# Side-chain edits in a minibinder against a cyanobacterial 2'-5' RNA ligase family protein

The target is a 2'-5' RNA ligase family protein from Cyanophyceae.

Target sequence: MSQSSAPLVLTLKLDGHSFDRFNSLRQQHFPPERNFLPAHITLFHALPSQHERSICHTLQEVCSQTSVLPLIFPTLRCLGNGVAIEVESSELLQIHQDLAYRWKNWLTPQDRQRYRSHITIQNKVSPEQARQLYDRLLPEWQLQQGQGEGLLLWYYKGGPWELVQEFGFSQTNNANK

Starting minibinder sequence: KMTKAEREQKEMNELRERLKPIFLKAVREELEEKGIKGEELEKLVKDAEVEYERAWALILGPLFHDWEPVR

Computed backbone of the complex, before any changes:
Amino acid sequence: MSQSSAPLVLTLKLDGHSFDRFNSLRQQHFPPERNFLPAHITLFHALPSQHERSICHTLQEVCSQTSVLPLIFPTLRCLGNGVAIEVESSELLQIHQDLAYRWKNWLTPQDRQRYRSHITIQNKVSPEQARQLYDRLLPEWQLQQGQGEGLLLWYYKGGPWELVQEFGFSQTNNANK
Amino acid sequence: KMTKAEREQKEMNELRERLKPIFLKAVREELEEKGIKGEELEKLVKDAEVEYERAWALILGPLFHDWEPVR
Repeated sequence: MSQSSAPLVLTLKLDGHSFDRFNSLRQQHFPPERNFLPAHITLFHALPSQHERSICHTLQEVCSQTSVLPLIFPTLRCLGNGVAIEVESSELLQIHQDLAYRWKNWLTPQDRQRYRSHITIQNKVSPEQARQLYDRLLPEWQLQQGQGEGLLLWYYKGGPWELVQEFGFSQTNNANK
Repeated sequence: KMTKAEREQKEMNELRERLKPIFLKAVREELEEKGIKGEELEKLVKDAEVEYERAWALILGPLFHDWEPVR
């Protein structure tokens, strides 16, 4: 099968500490028989692979001009059938808006929705189970901070994602904030 | 031993692969009926293949990966 026909998924690369923490939560709470992916932050779900070269060039340009992004994880959201961590970053939102504008004619309906950045730690459970987890975690949830270190582009092949390329963000000239 | 979810994912992927050549044959025949030939034909068939895979991602993502549903 030609990899050039597989849709492209774009995700944010979390700093290692944030990834380990949130992936541990996902491993604990996502039904194991349905847990096909590690913790992730998706920007776009199905970009067209016939434009892969153009997409990679745009990502290289944008990421080379982008410093490591501050992220805040202020609270949880109940999804009805699961729980997600809300992710806040004005810098991430600006990158998403810029890319969505540049790729406007290539977006699927899902990727045209209002962007609400998140990390799903549980899904595919009963609403009762979701509410129980949400109610248990929310009182202990403290505002947390982390960083986005780059963007990751993947082929979606109907099972595991296959990494196409990582695009790193630039280090800042100042001390990390 | 495969879980139920793994079996369902495998079955859907197999269906996708079986239907792909049928879909592309139909697309090619429709384009040829309209008089499209040569390099233009091959480009349009390739575009259709890409769109076929993107359409399947919209089905498979919500079923097997925790994409938020389209509202």

All structures and binding effects described here are computed rather than measured.

## 1. L60I and W67D

The first candidate combines L60I, in the binder's second helix, with W67D, in its C-terminal loop. Both original residues touch target Tyr156, and Trp67 also meets target His45 and Gln110. Swapped into the starting design, which is the initial reference, the pair is predicted to impair binding severely.

The candidate cannot be placed reliably on the target. Trading a broad aromatic ring for a small carboxylate plausibly removes important packing, although this comparison cannot separate the edits.

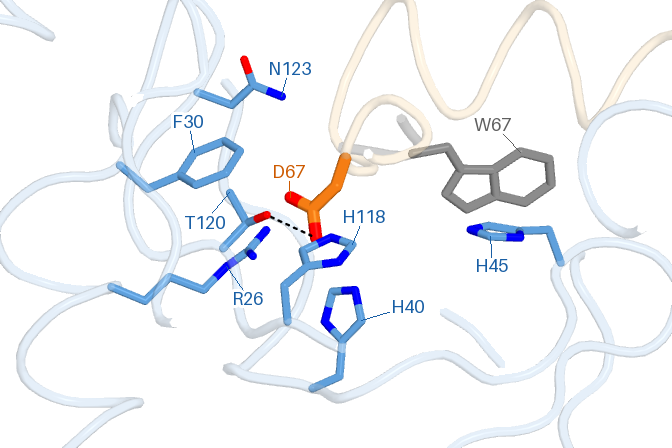
W67D, with the old side chain in gray, the new in orange, and target Arg26, Phe30, His40, His45, His118, Thr120 and Asn123 in blue. Throughout, dashed lines are the polar contacts of just the one model drawn; some don't hold up in repeat predictions, and the text doesn't count them.

## 2. A57K

A57K lengthens a second-helix residue whose methyl group rests against target Tyr156. Where this edit is made, predicted affinity falls sharply. No dependable binding arrangement emerges, suggesting that a long, charged side chain cannot fit where the helix approaches this aromatic ring.

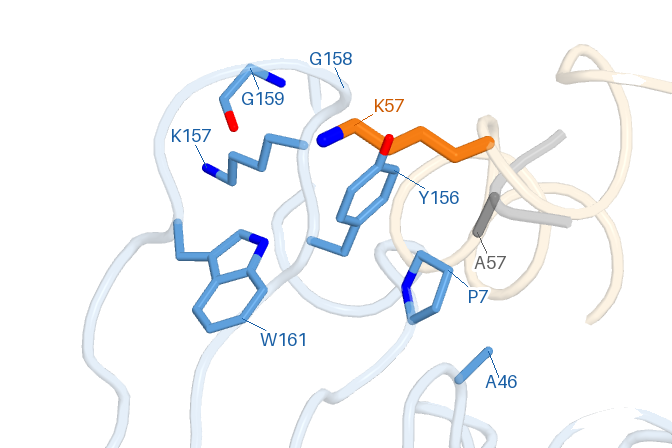
A57K, laid onto the reference pose, with target Pro7, Ala46, Tyr156, Lys157, Gly158, Gly159 and Trp161.

## 3. H65L

Binder His65, in the C-terminal loop, contacts target Leu37, Tyr156 and Gly158 and hydrogen-bonds to Tyr156 and the Gly159 backbone. Against the reference, H65L is predicted to give a better binder, and this candidate becomes the reference.

Leu65 gives up those hydrogen bonds but stays against target Leu37 and Tyr156, reaches Trp161, and bonds through its backbone to Lys124. A good fit among hydrophobic side chains appears to outweigh the lost polar interactions.

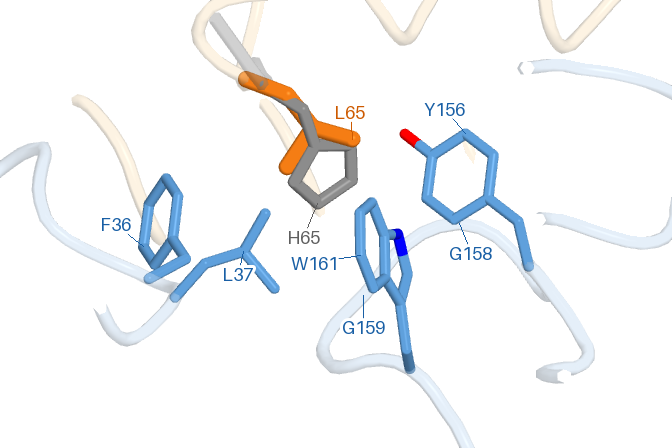
H65L among target Phe36, Leu37, Tyr156, Gly158, Gly159 and Trp161.

## 4. K20I

Binder Lys20, in the first helix, only grazes target Ser5. Introduced into the reference, K20I greatly weakens modelled binding. Ile20 finds no lasting partner, and binder Ala57 loses contact with target Pro7. These small changes hardly explain the loss, though a hydrophobic side chain may be ill suited to this polar edge.

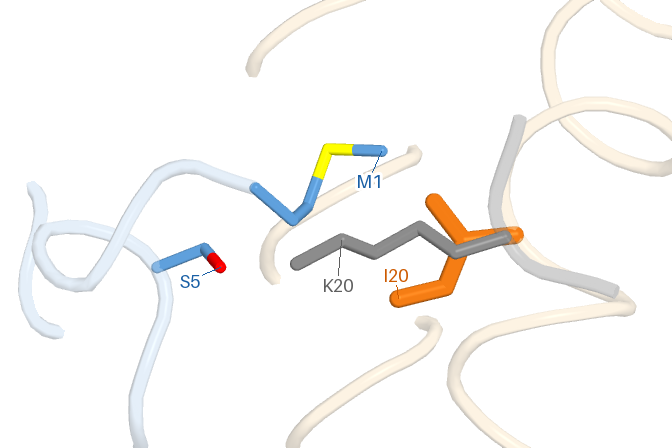
K20I with target Met1 and Ser5.

## 5. P62G

Binder Pro62, late in the second helix, hydrogen-bonds through its backbone to target Lys124. With P62G, computed affinity climbs, and the edit is carried forward.

Gly62 keeps that bond. Binder Phe64 gains contact with target Phe36, while binder Glu53 and Arg54 leave target Pro7. Removing the proline ring may let the end of the helix settle more favorably.

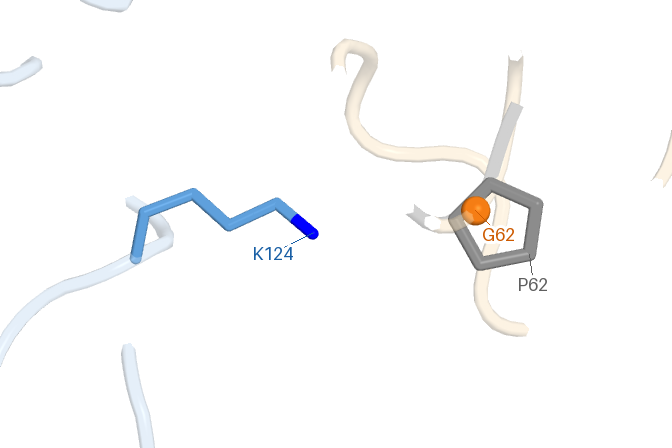
P62G beside target Lys124.

## 6. E53R

E53R reverses the charge of a second-helix residue lying against target Ser5. Compared with the reference, the result is predicted to be a far poorer binder. Its position on the target is uncertain, so contacts offer no explanation; arginine's bulk or its positive charge could be responsible.

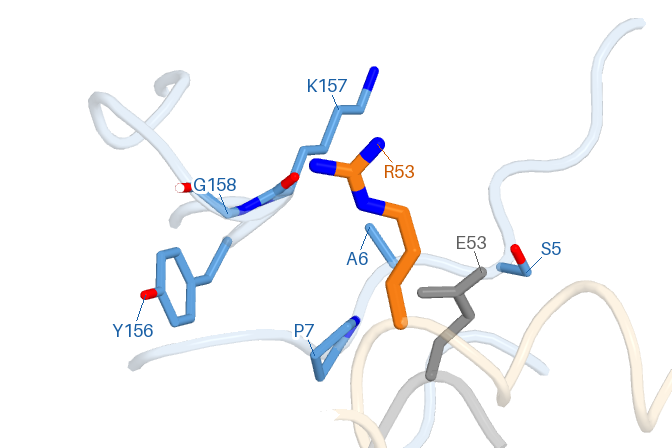
E53R, laid onto the reference pose, with target Ser5, Ala6, Pro7, Tyr156, Lys157 and Gly158.

## 7. Q9M

Binder Gln9, in the first helix, brushes target Phe36, Tyr156 and Gly158. Swapped into the reference, Q9M leaves predicted binding essentially unaltered and is not retained. Met9 sits more firmly against target Phe36, a natural partner for a nonpolar side chain, but this alone seems to add little.

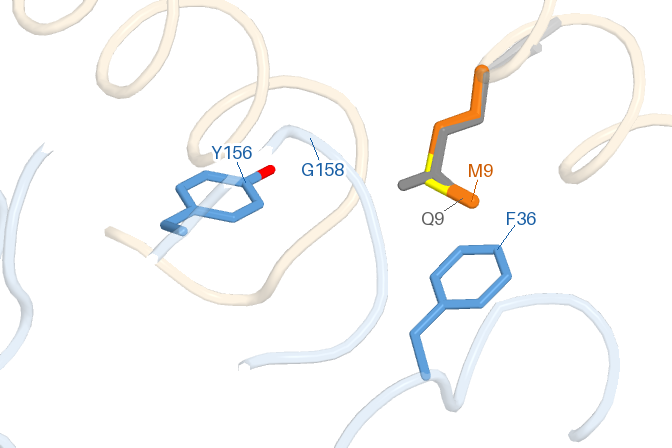
Q9M with target Phe36, Tyr156 and Gly158.

## 8. L60I

L60I now appears alone, at the second-helix leucine that leans on target Tyr156. With this edit, expected affinity drops. Ile60 makes only glancing contact with target Tyr156 and Gly158. Because the two side chains are isomers, shape is the likely cause: branching next to the backbone may present less surface to the tyrosine.

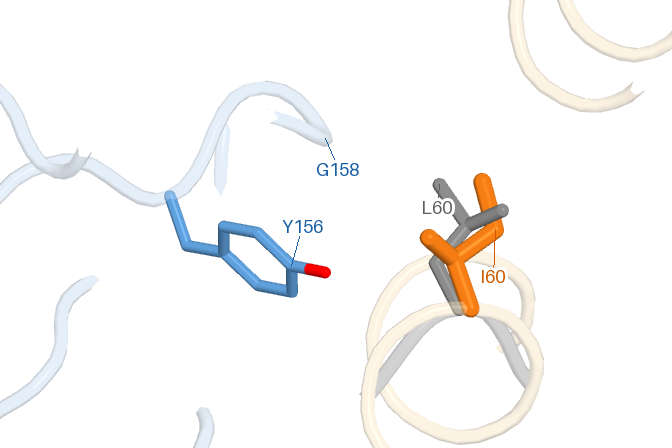
L60I beside target Tyr156 and Gly158.

## 9. V70I

Val70, near the binder's C terminus, has no persistent target contact in the reference. V70I is predicted to leave binding about unchanged, and the reference stands. Ile70 reaches target Arg77, Leu79 and His118, but contacts made by a potentially mobile tail may bring little net benefit.

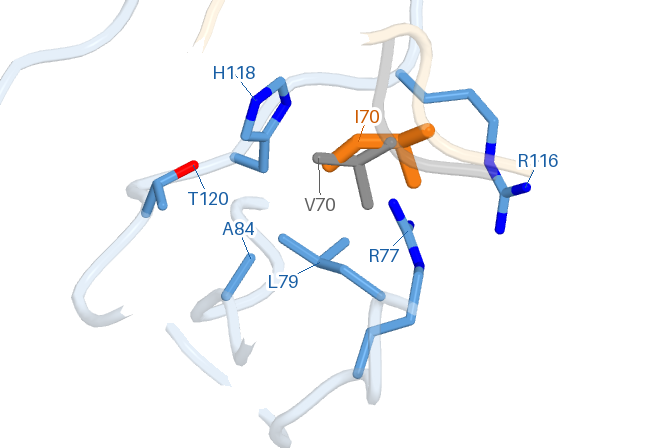
V70I with target Arg77, Leu79, Ala84, Arg116, His118 and Thr120.

## 10. K37S and L65H

K37S alters a binder loop residue with no stable target partner. L65H restores histidine where leucine meets target Leu37, Tyr156 and Trp161. Placed in the reference, the pair impairs computed binding.

Binder Ser37 remains unengaged. His65 hydrogen-bonds to target Tyr156 and touches Phe36, but loses Trp161 and the backbone bond to Lys124. Candidate 3 points to position 65 as the likely cause, although K37S may contribute.

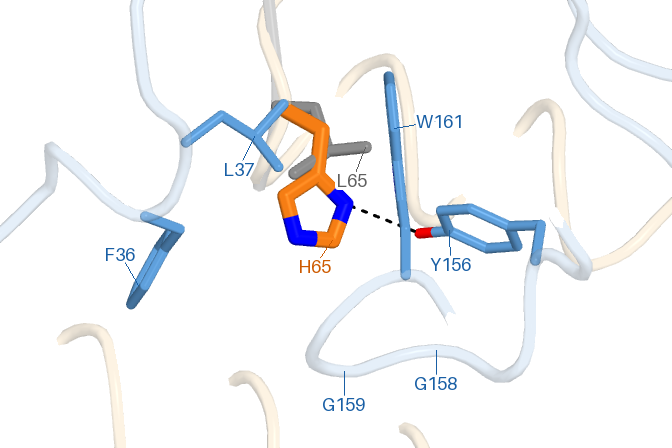
L65H among target Phe36, Leu37, Tyr156, Gly158, Gly159 and Trp161.

## 11. V50H

Binder Val50, in the second helix, lies against target Pro48 and Gln50. Where V50H is made, modelled affinity declines. His50 leaves Pro48, contacts target Ser5, Ser49 and Gln50, and hydrogen-bonds to Ser49 and the Gln50 backbone. These bonds, which must compete with water, probably fail to repay the lost nonpolar contact.

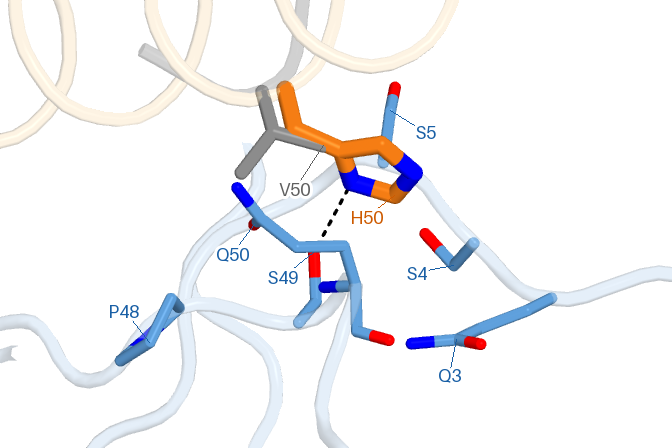
V50H with target Gln3, Ser4, Ser5, Pro48, Ser49 and Gln50.

## 12. E51L and E68A

E51L replaces a second-helix glutamate that does not consistently meet the target, and E68A a loop glutamate that skims target Gln110. Against the reference, the pair is predicted to make a much poorer binder. Leu51 stays unengaged and Ala68 still skims Gln110, so the contacts do not explain the result. Losing two negative charges may matter, but neither edit is isolated.

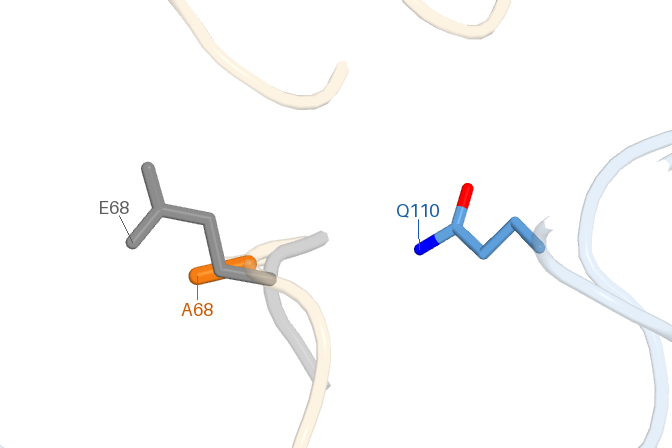
E68A beside target Gln110.

## 13. Q9M and L58Y

Q9M returns, at the glutamine lightly touching target Phe36, Tyr156 and Gly158. It is joined by L58Y, at a second-helix leucine contacting target Thr108. Swapped into the reference, the pair boosts predicted binding, and both edits are kept.

Met9 engages target Phe36 and Gly159, Tyr58 lies against target Gln110, and binder Glu53 and Arg54 regain target Pro7. Since Q9M alone is neutral, the gain probably depends on the larger tyrosine ring, acting alone or together with the methionine.

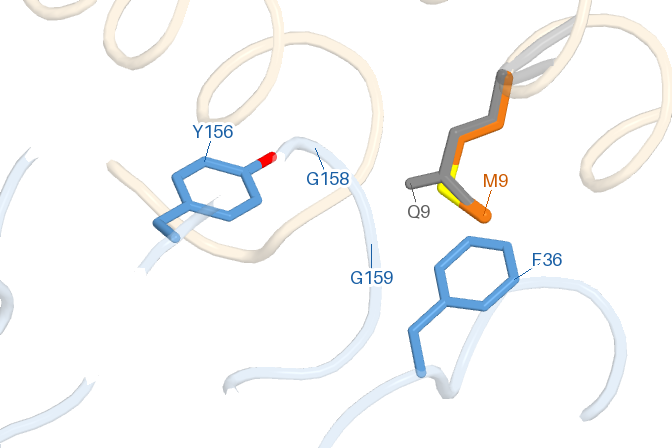
Q9M with target Phe36, Tyr156, Gly158 and Gly159.

## 14. Y58T and L60I

Y58T and L60I change the second-helix residues that rest on target Gln110 and Tyr156, respectively. With both edits, computed affinity falls steeply.

Thr58 holds no regular contact, and Ile60 scarcely reaches Tyr156. Binder Leu65 also loses target Trp161, and binder Asp66 its hydrogen bond to target Thr120. L60I is already unfavorable in candidate 8, and a second β-branched residue may compound the damage by reducing contact and destabilizing the helix.

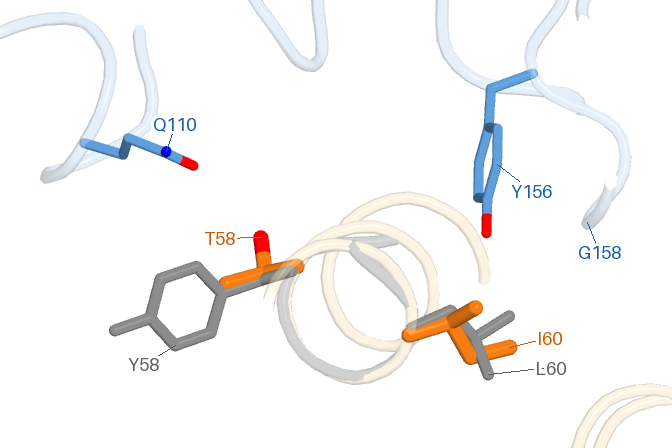
Y58T and L60I with target Gln110, Tyr156 and Gly158.

## 15. L65F

L65F enlarges the loop leucine seated among target Leu37, Tyr156 and Trp161. Relative to the reference, it is predicted to produce a far weaker binder, and it is not retained.

Phe65 adds target Phe36 and Gly159 but loses Trp161. The binder's tail also rearranges, with Val70 leaving target Pro109 and Gln110. Histidine likewise misses Trp161, which suggests that this site suits leucine's shape better than a flat ring, whether polar or hydrophobic.

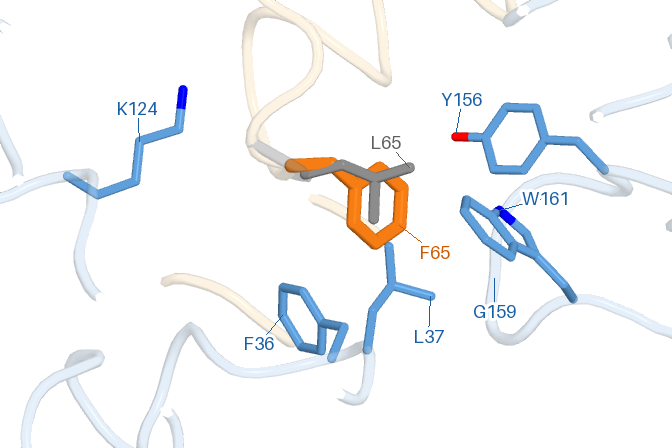
L65F among target Phe36, Leu37, Lys124, Tyr156, Gly159 and Trp161.

## The final design and what the predictions favor

The best design is candidate 13, which carries Q9M, L58Y, P62G and H65L and is predicted to bind far better than the starting design.

Final sequence: KMTKAEREMKEMNELRERLKPIFLKAVREELEEKGIKGEELEKLVKDAEVEYERAWAYILGGLFLDWEPVR

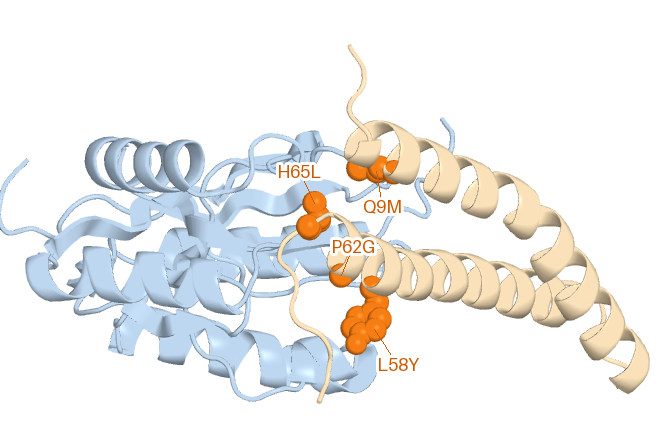
The final complex, with the target in pale blue, the binder in pale orange, and side chains that differ from the start as orange spheres.

The predictions favor closely fitted nonpolar side chains around target Tyr156 and Trp161: a small alanine at binder position 57, leucines at 60 and 65, and probably tryptophan at 67, which is edited only in a pair. They also favor glycine at 62, valine at 50, and tyrosine at 58 together with methionine at 9.

Polar contacts surround this core. In the final model, binder Lys20 hydrogen-bonds to target Ser5 and binder Glu53 touches target Ser5 and Pro7; both appear worth keeping. Binder Asp66 forms a salt bridge with target Arg26, and binder Asn13, Arg16 and Arg54 bond to the target backbone, although no edit tests these residues.

The predictions disfavor lysine at binder position 57, arginine at 53, isoleucine at 20 or 60, histidine at 50, histidine or phenylalanine at 65, and the pairing of E51L with E68A. Across these candidates, side-chain fit is a better guide to predicted affinity than added contacts or hydrogen bonds.